# Learning what a RuvB-like helicase favors in a designed binder

The target is a RuvB-like helicase from Viridiplantae, the green plants; the sequence shown may be one domain of it.

Target sequence: MVQILAIRAQVEGITVDEESLAQLGSIGERTSLRHAVQLLTPASLMAQTNGRDAITRGDLDEIDGLFHDAKSSARLLAAQADKYIS

Starting binder, the first parent sequence: NPSEEEGLERIKKEMIRDMKEFLFLLKAQALYYKLKRAESGKPFSSRERMKLRRALKQSKAIRKFFKRVSDDPEDVEDADEVIELLEKLLAQ

In silico complex, binder last:
């Protein structure tokens, strides 16, 4: 899993420190490889926005939280739509 | 190497797809917060504003990514729509 994540980071031209790569691997083992890969691009964009070439653990933590919050909001919005439809 | 080139193009398309999905989720987050404020009549809390600012920052980063790698002008336009929505929410 970690080797696949490292290849994806390399293709994007992004340096991921060893700690961040291990964190991504751990996330993938808890969830899936696809979820871990989905976090990689937003984390790289966050690092670039902050003037860095390398993804940090802080970038991953922030993106993971934002993704979770956004998913929760989408579910709540859909639930409100169902209330009005039914 | 054609096989390697095809692999890189596939990864690029997957990255664009994933960012479109994420942008859609950020839009849903913005719309949910808009609805919640309208129903409650209360201003956003500091925590809610922080979450919206983070969504805005990421939406701008996604727009930049689309501008660099996407051939579809609708991708940048979709990001601009989400950015405008978030900016209006934060301005109020």

Structures and binding effects in this document are all inferred by computation; none has been observed in an experiment.

## 1. Ala28Met/Tyr33Gln/Ala55Tyr

Q: What happens when the binder takes a larger Met28 and a polar Gln33 on helix 1, together with an aromatic Tyr55 on helix 2?

A: This candidate is predicted to bind more weakly, so the parent sequence stays as it is. In the parent, binder Ala28 rests against target Ala74, while Tyr33 and Ala55 only graze Ser73 and Leu66. The model gives no trustworthy placement for the candidate, so its new contacts can't be read. One inference is that Met28 is too large for the space beside Ala74, but the three mutations are not separated.

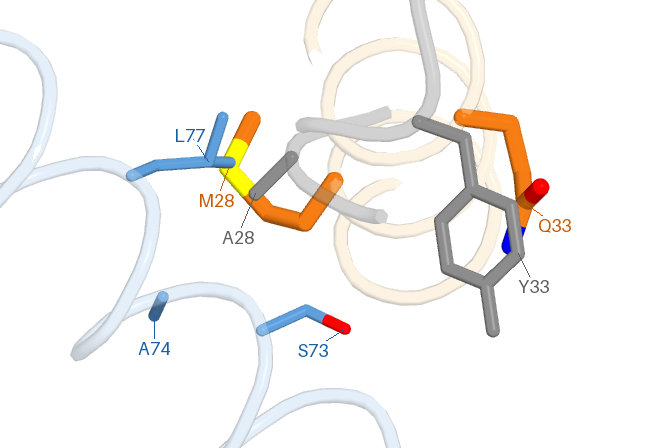
Close-up of Ala28Met and Tyr33Gln, with the old side chains in gray, the new ones in orange and target residues Ser73, Ala74 and Leu77 in blue. In every panel, a dashed line is a polar contact in that particular model; the text counts only contacts that most of the models share.

## 2. Gln29Tyr/Gln58Pro

Q: Gln29 is on binder helix 1 and Gln58 on helix 2. How does the pair Tyr29 and Pro58 fare?

A: The pair is computed to be unfavorable, and the parent sequence is kept. Locally the contacts grow: Tyr29 keeps target Ala70 and Ser73 and adds Leu66 and Asp69, while Pro58 keeps Leu66 and adds Pro42 and Ile63. Binder Arg54 also gains a salt bridge with Glu62, and Ala61 meets Leu45. Elsewhere, Lys51 no longer packs against Asp69, Lys57 loses its hydrogen bond to Asn50, and Phe65 leaves Leu45. Those losses may outweigh the gains, though the contacts alone don't settle it.

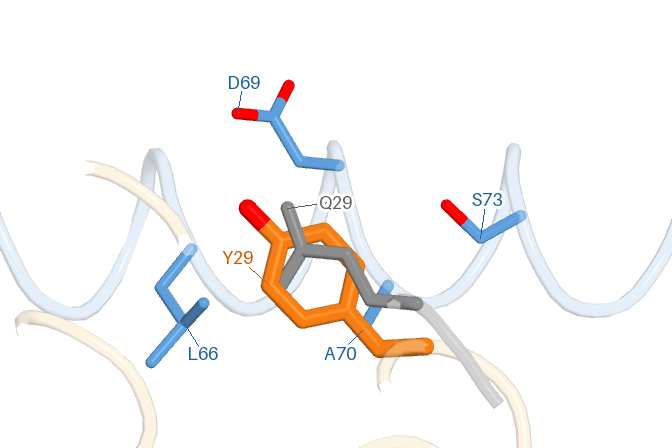
Close-up of Gln29Tyr with target residues Leu66, Asp69, Ala70 and Ser73.

## 3. Glu21Thr

Q: What does a single mutation do when Glu21, on helix 1, becomes the shorter, uncharged threonine?

A: Predicted affinity decreases, and the parent sequence stands. Binder Glu21 hydrogen-bonds to target Gln38, whereas Thr21 makes only slight contact with it. A new contact between binder Gln58 and target Met46 does not make up the difference. Because nothing else is mutated, the result points to position 21 itself: the likely reason is that threonine is too short to engage Gln38 as glutamate does.

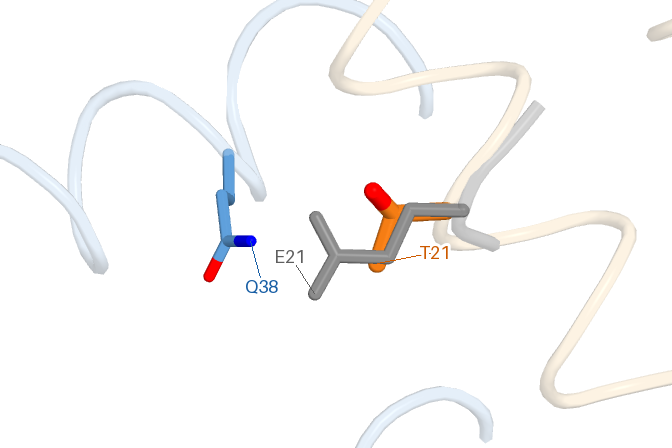
Close-up of Glu21Thr with target residue Gln38.

## 4. Glu21Asp/Leu25Gln/Leu35Ala

Q: Three helix 1 residues change here: Glu21 gets shorter, Leu25 becomes polar and Leu35 shrinks. Where does the candidate land?

A: It scores far below the parent sequence, which is retained. In the parent, Glu21 hydrogen-bonds to target Gln38, Leu25 packs against Phe67, Ala70 and Lys71, and Leu35 lies on Gln80. The candidate has no reliable modelled pose, so the fate of each contact is unknown. A plausible inference is that polar Gln25 suits the greasy side of Phe67 less well than leucine, but the damage can't be assigned to one mutation.

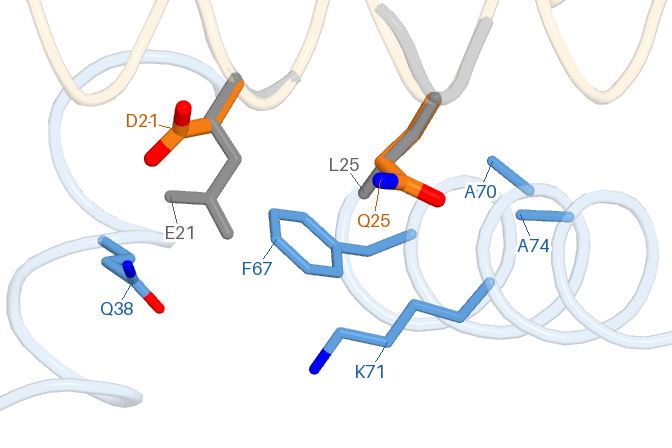
Close-up of Leu25Gln and Glu21Asp, the variant laid onto the earlier design's pose, with target residues Gln38, Phe67, Ala70, Lys71 and Ala74.

## 5. Glu14His/Arg17Tyr/Glu21Ile

Q: What follows when three charged residues of helix 1 are replaced by His14, Tyr17 and Ile21?

A: The combination is predicted to be damaging, and the parent sequence carries on. Binder Glu14 had formed a salt bridge with target Arg8, and Glu21 a hydrogen bond to Gln38. Arg17 sat near Arg34, a like charge, so its removal might have seemed harmless. No dependable pose emerges for the candidate. Losing two acidic side chains from a surface that includes Arg8 and Arg34 is a reasonable explanation, but the mutations are tested only together.

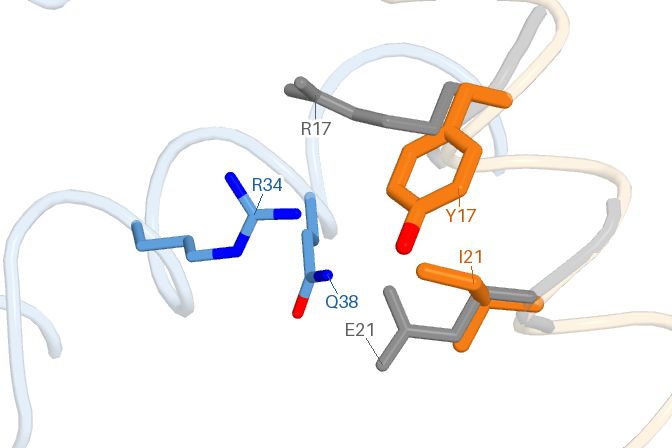
Close-up of Glu21Ile and Arg17Tyr with target residues Arg34 and Gln38.

## 6. Met15Thr

Q: Met15 sits on helix 1. What does the smaller, more polar threonine do there on its own?

A: It is predicted to be advantageous, and this candidate becomes the parent sequence. Met15 packs against target Glu12; Thr15 turns up against Thr41 instead. On binder helix 2, Arg54 gains a salt bridge with target Glu62 and Ala61 reaches Leu45. A likely reason is polarity: a greasy methionine gains little beside a charged glutamate, while threonine is at ease next to another threonine.

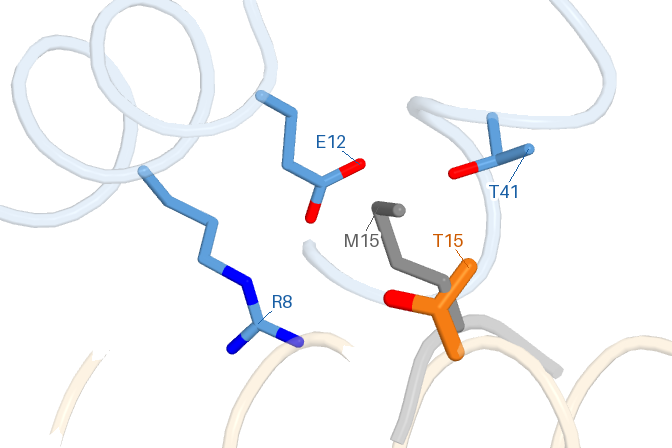
Close-up of Met15Thr with target residues Arg8, Glu12 and Thr41.

## 7. Thr15Arg/Phe22Leu/Tyr32Asp

Q: Position 15 changes again, now to arginine, alongside Leu22 and Asp32, all on helix 1. How does the trio compare with the parent carrying Thr15?

A: The trio scores above it and becomes the new parent sequence. Arg15 forms a salt bridge with target Glu12 and hydrogen-bonds to Thr41. Leu22 keeps Pro42 and Phe67 but gives up the Leu66 contact of Phe22. Asp32 hydrogen-bonds to Ser73 and touches Leu77, whereas Tyr32 packed on Ser73 and Leu76. Binder Leu35 loses its packing on Gln80. The opposite charges of Arg15 and Glu12 offer a likely benefit, but no single mutation can claim the gain.

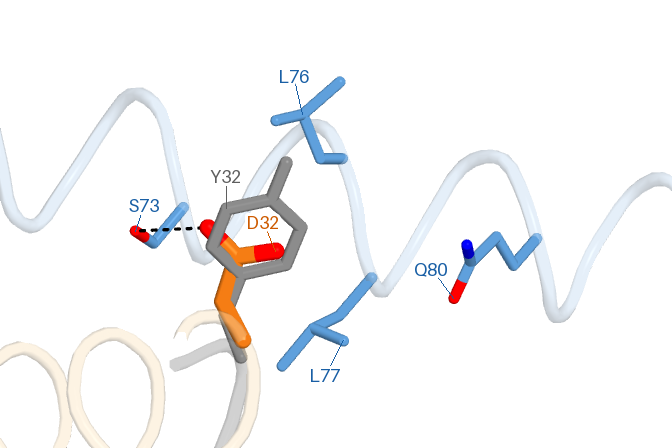
Close-up of Tyr32Asp with target residues Ser73, Leu76, Leu77 and Gln80.

## 8. Ala61Leu

Q: On helix 2, what does enlarging Ala61 to leucine do by itself?

A: The mutation is computed to be favorable, and it is carried forward in the parent sequence. Ala61 already touches target Leu45; Leu61 holds that contact and adds Met46. Since this is the only change, the predicted gain belongs to it. The probable reason is size: a larger greasy side chain covers more of a greasy patch.

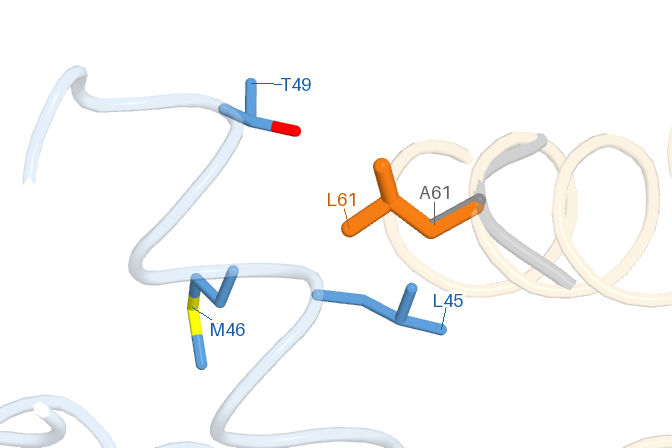
Close-up of Ala61Leu with target residues Leu45, Met46 and Thr49.

## 9. Leu22Arg/Ala28Gly/Lys57Ile

Q: Here a charge enters at position 22, position 28 loses its side chain, and Lys57 on helix 2 turns greasy. What is the predicted effect?

A: Predicted affinity decreases sharply, so the parent sequence remains. There, binder Leu22 packs on target Pro42 and Phe67, Ala28 on Ala74, and Lys57 lightly meets Met46 and Asn50. The candidate's pose is too uncertain to interpret. Placing charged Arg22 against Pro42 and Phe67 is a likely problem, yet either of the other mutations could share the blame.

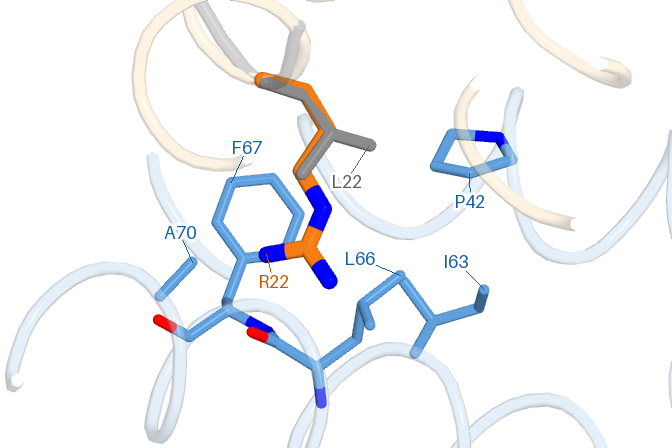
Close-up of Leu22Arg, the variant laid onto the earlier design's pose, with target residues Pro42, Ile63, Leu66, Phe67 and Ala70.

## 10. Arg15Tyr/Leu25Phe/Leu35Val

Q: Can helix 1 accept Tyr15, Phe25 and Val35 together?

A: The prediction is strongly unfavorable, and the parent sequence is unchanged. Its Arg15 has a salt bridge with target Glu12, Leu25 packs on Phe67 and Lys71, and Leu35 only skims Leu77 and Gln80. With the candidate, the model settles on no reliable arrangement. Tyr15 cannot supply the positive charge that pairs with Glu12, which may contribute, but the effects of Phe25 and Val35 are not isolated.

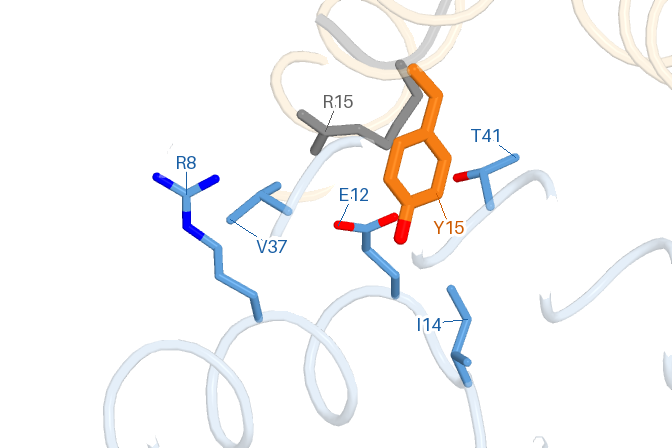
Close-up of Arg15Tyr, the variant laid onto the earlier design's pose, with target residues Arg8, Glu12, Ile14, Val37 and Thr41.

## 11. Leu26Ser

Q: Leu26 lies on helix 1. What results from swapping this one greasy residue for small, polar serine?

A: The candidate is predicted to bind far more weakly, and the parent sequence is kept. Binder Leu26 packs on target Leu66; Ser26 has no lasting contact with the target. Glu21 also loses a salt bridge with Arg34, and Gln29 its packing on Ser73. New contacts appear, from Ile11 to Arg8, Asp18 to Gln38 and Leu22 to Leu66, without rescuing the prediction. Serine is probably too small and too polar to replace leucine beside Leu66.

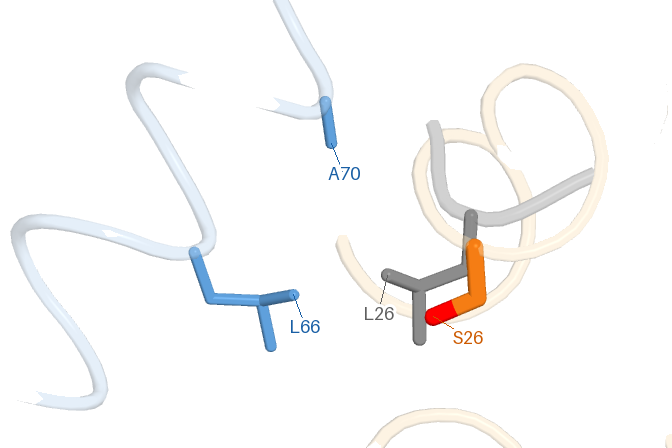
Close-up of Leu26Ser with target residues Leu66 and Ala70.

## 12. Lys57Leu

Q: What does leucine do at position 57 of helix 2 when it is the only mutation?

A: It is predicted to be highly damaging, and Lys57 stays in the parent sequence. Lysine makes only light contact with target Met46 and Asn50, while Leu57 packs on Thr49. Farther away, binder Asp18 loses its salt bridge with Arg34, and Arg54 its packing on Glu62. Giving up a charged side chain for a greasy one may suit this mixed, partly polar spot poorly, though the local contacts don't account for so large a drop.

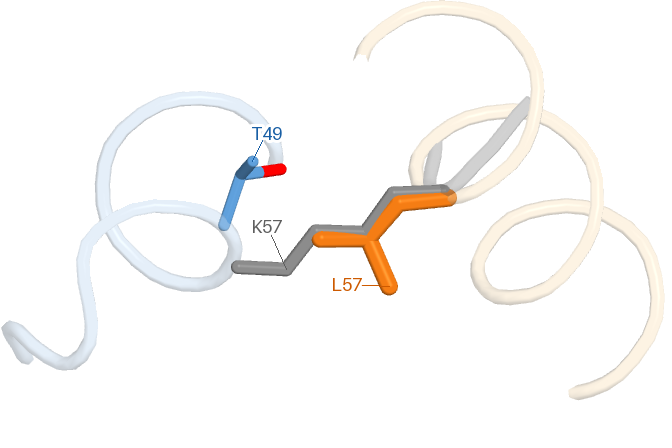
Close-up of Lys57Leu, the old binder laid onto the new pose, with target residue Thr49.

## 13. Arg17Trp/Leu22Trp/Gln29Ser

Q: Two tryptophans and a serine enter helix 1 together. How does this candidate score?

A: It scores far below the parent sequence, which is not replaced. Trp17 makes no stable contact with the target, where Arg17 had sat near Arg34. Trp22 keeps Pro42 and Phe67 and adds Leu66. Ser29 holds Ala70 but drops Ser73, and Lys51 on helix 2 no longer packs on Asp69. The bulk of the tryptophans may be hard to accommodate, but the three mutations remain entangled.

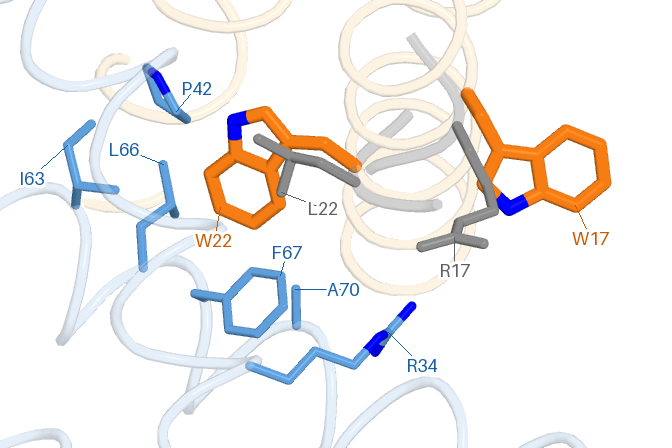
Close-up of Leu22Trp and Arg17Trp with target residues Arg34, Pro42, Ile63, Leu66, Phe67 and Ala70.

## 14. Gln29Met/Glu39Arg

Q: Position 29 now becomes methionine, while Glu39, also on helix 1, switches from negative to positive. What is the outcome?

A: The pair is predicted to bind more tightly and becomes the parent sequence. Met29 keeps its packing on target Ala70 but not on Ser73. Glu39 has no lasting contact with the target, and Arg39 merely brushes Gln80. These contacts don't clearly explain the improvement, and the two mutations are not tested apart.

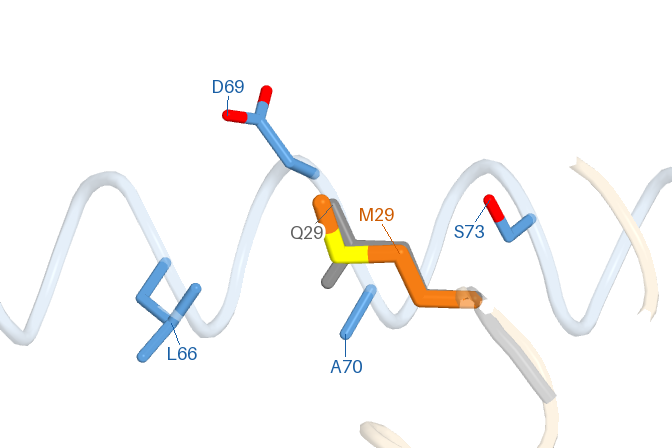
Close-up of Gln29Met with target residues Leu66, Asp69, Ala70 and Ser73.

## 15. Arg15Lys/Leu25Phe/Ala55Tyr

Q: Lys15 keeps the positive charge of Arg15. What happens when it arrives with Phe25 and, on helix 2, Tyr55?

A: The set is computed to be very unfavorable, and the parent sequence holds. Its Arg15 pairs with target Glu12 and hydrogen-bonds to Thr41, Leu25 packs on Phe67 and Lys71, and Ala55 barely meets Leu66. No confident placement is modelled for the candidate. Lost charge can't be the reason here; the extra bulk of Phe25 and Tyr55 is a possible one, not an isolated one.

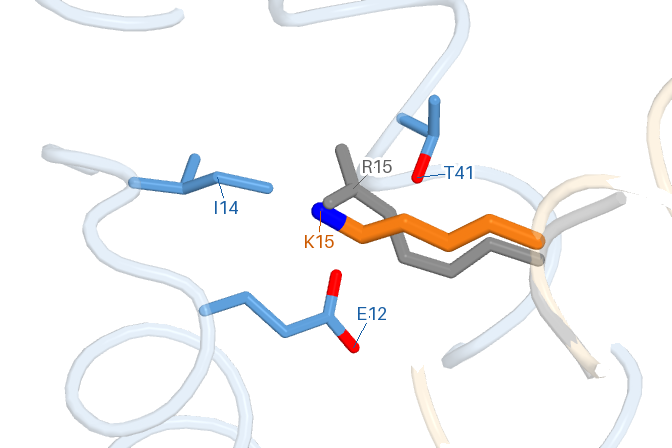
Close-up of Arg15Lys with target residues Glu12, Ile14 and Thr41.

## 16. Leu22Phe/Ser46Ala/Lys67Ala

Q: Phenylalanine returns to position 22, and two helix 2 residues, Ser46 and Lys67, become alanine. Does the prediction move?

A: Hardly: the trio is predicted to be tolerated, scoring level with the parent sequence, which is therefore retained. Phe22 keeps target Pro42 and Phe67 and regains Leu66. Met29 also reaches Leu66, while Gln58 trades Pro42 for Ile63. Positions 46 and 67 have no lasting target contact before or after, which fits a small effect.

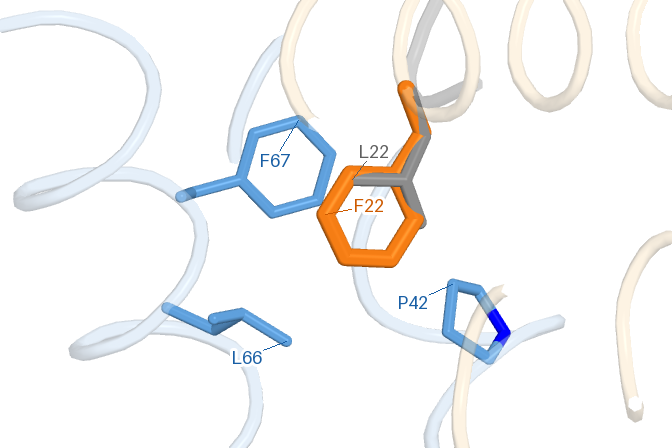
Close-up of Leu22Phe with target residues Pro42, Leu66 and Phe67.

## The final sequence

Q: Which sequence is the overall best?

A: It is the parent sequence set by Gln29Met/Glu39Arg. It differs from the start by Met15Arg, Phe22Leu, Gln29Met, Tyr32Asp, Glu39Arg and Ala61Leu, and is predicted to bind much more tightly than the start.

Final binder: NPSEEEGLERIKKERIRDMKELLFLLKAMALDYKLKRARSGKPFSSRERMKLRRALKQSKLIRKFFKRVSDDPEDVEDADEVIELLEKLLAQ

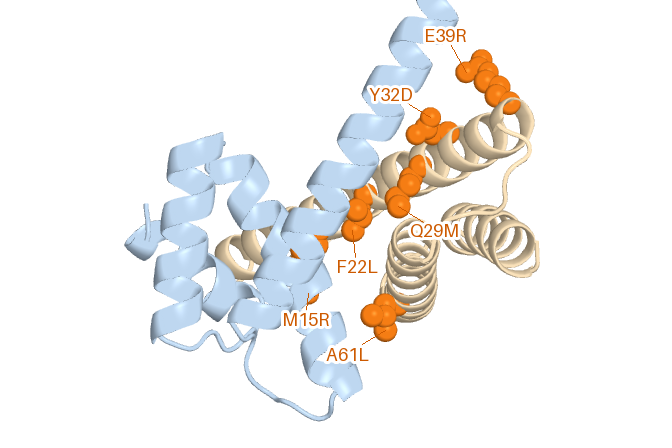
The whole final complex, with the target in pale blue, the binder in pale orange and the side chains that differ from the start as orange spheres.

## What this target wants from a binder

Q: Which positions carry the interface, and what does each need?

A: The predictions favor a greasy stripe on helix 1 flanked by well-placed charges. Leu26 is the clearest requirement, since serine alone is strongly damaging in the model. Leu25 also faces a greasy area, around target Phe67; glutamine and phenylalanine there appear only in poorly scoring combinations. Position 22 seems to accept leucine or phenylalanine, while arginine and tryptophan occur in candidates that fare far worse.

Among the charges, Glu21 is supported by a single mutation, and in the final model it engages both Arg34 and Gln38 of the target. Glu14 with Arg8, Asp18 with Arg34, and Lys51 with Asp69 are opposite-charge pairs worth keeping, though none is tested alone. At position 15, threonine is predicted to improve on methionine, and arginine belongs to a further gain by facing Glu12.

On helix 2, a leucine at position 61 is favored for covering Leu45 and Met46, and Lys57 is best left alone: leucine there is strongly unfavorable by itself.

Q: What is best avoided?

A: The predictions advise against polar replacements in the greasy stripe and against greasy ones at Lys57. Caution also suits changes at Ala28 and Ala55, where every candidate tried scores worse, always with other mutations present. Met29, Asp32 and Arg39 come from winning combinations, so their separate value remains open.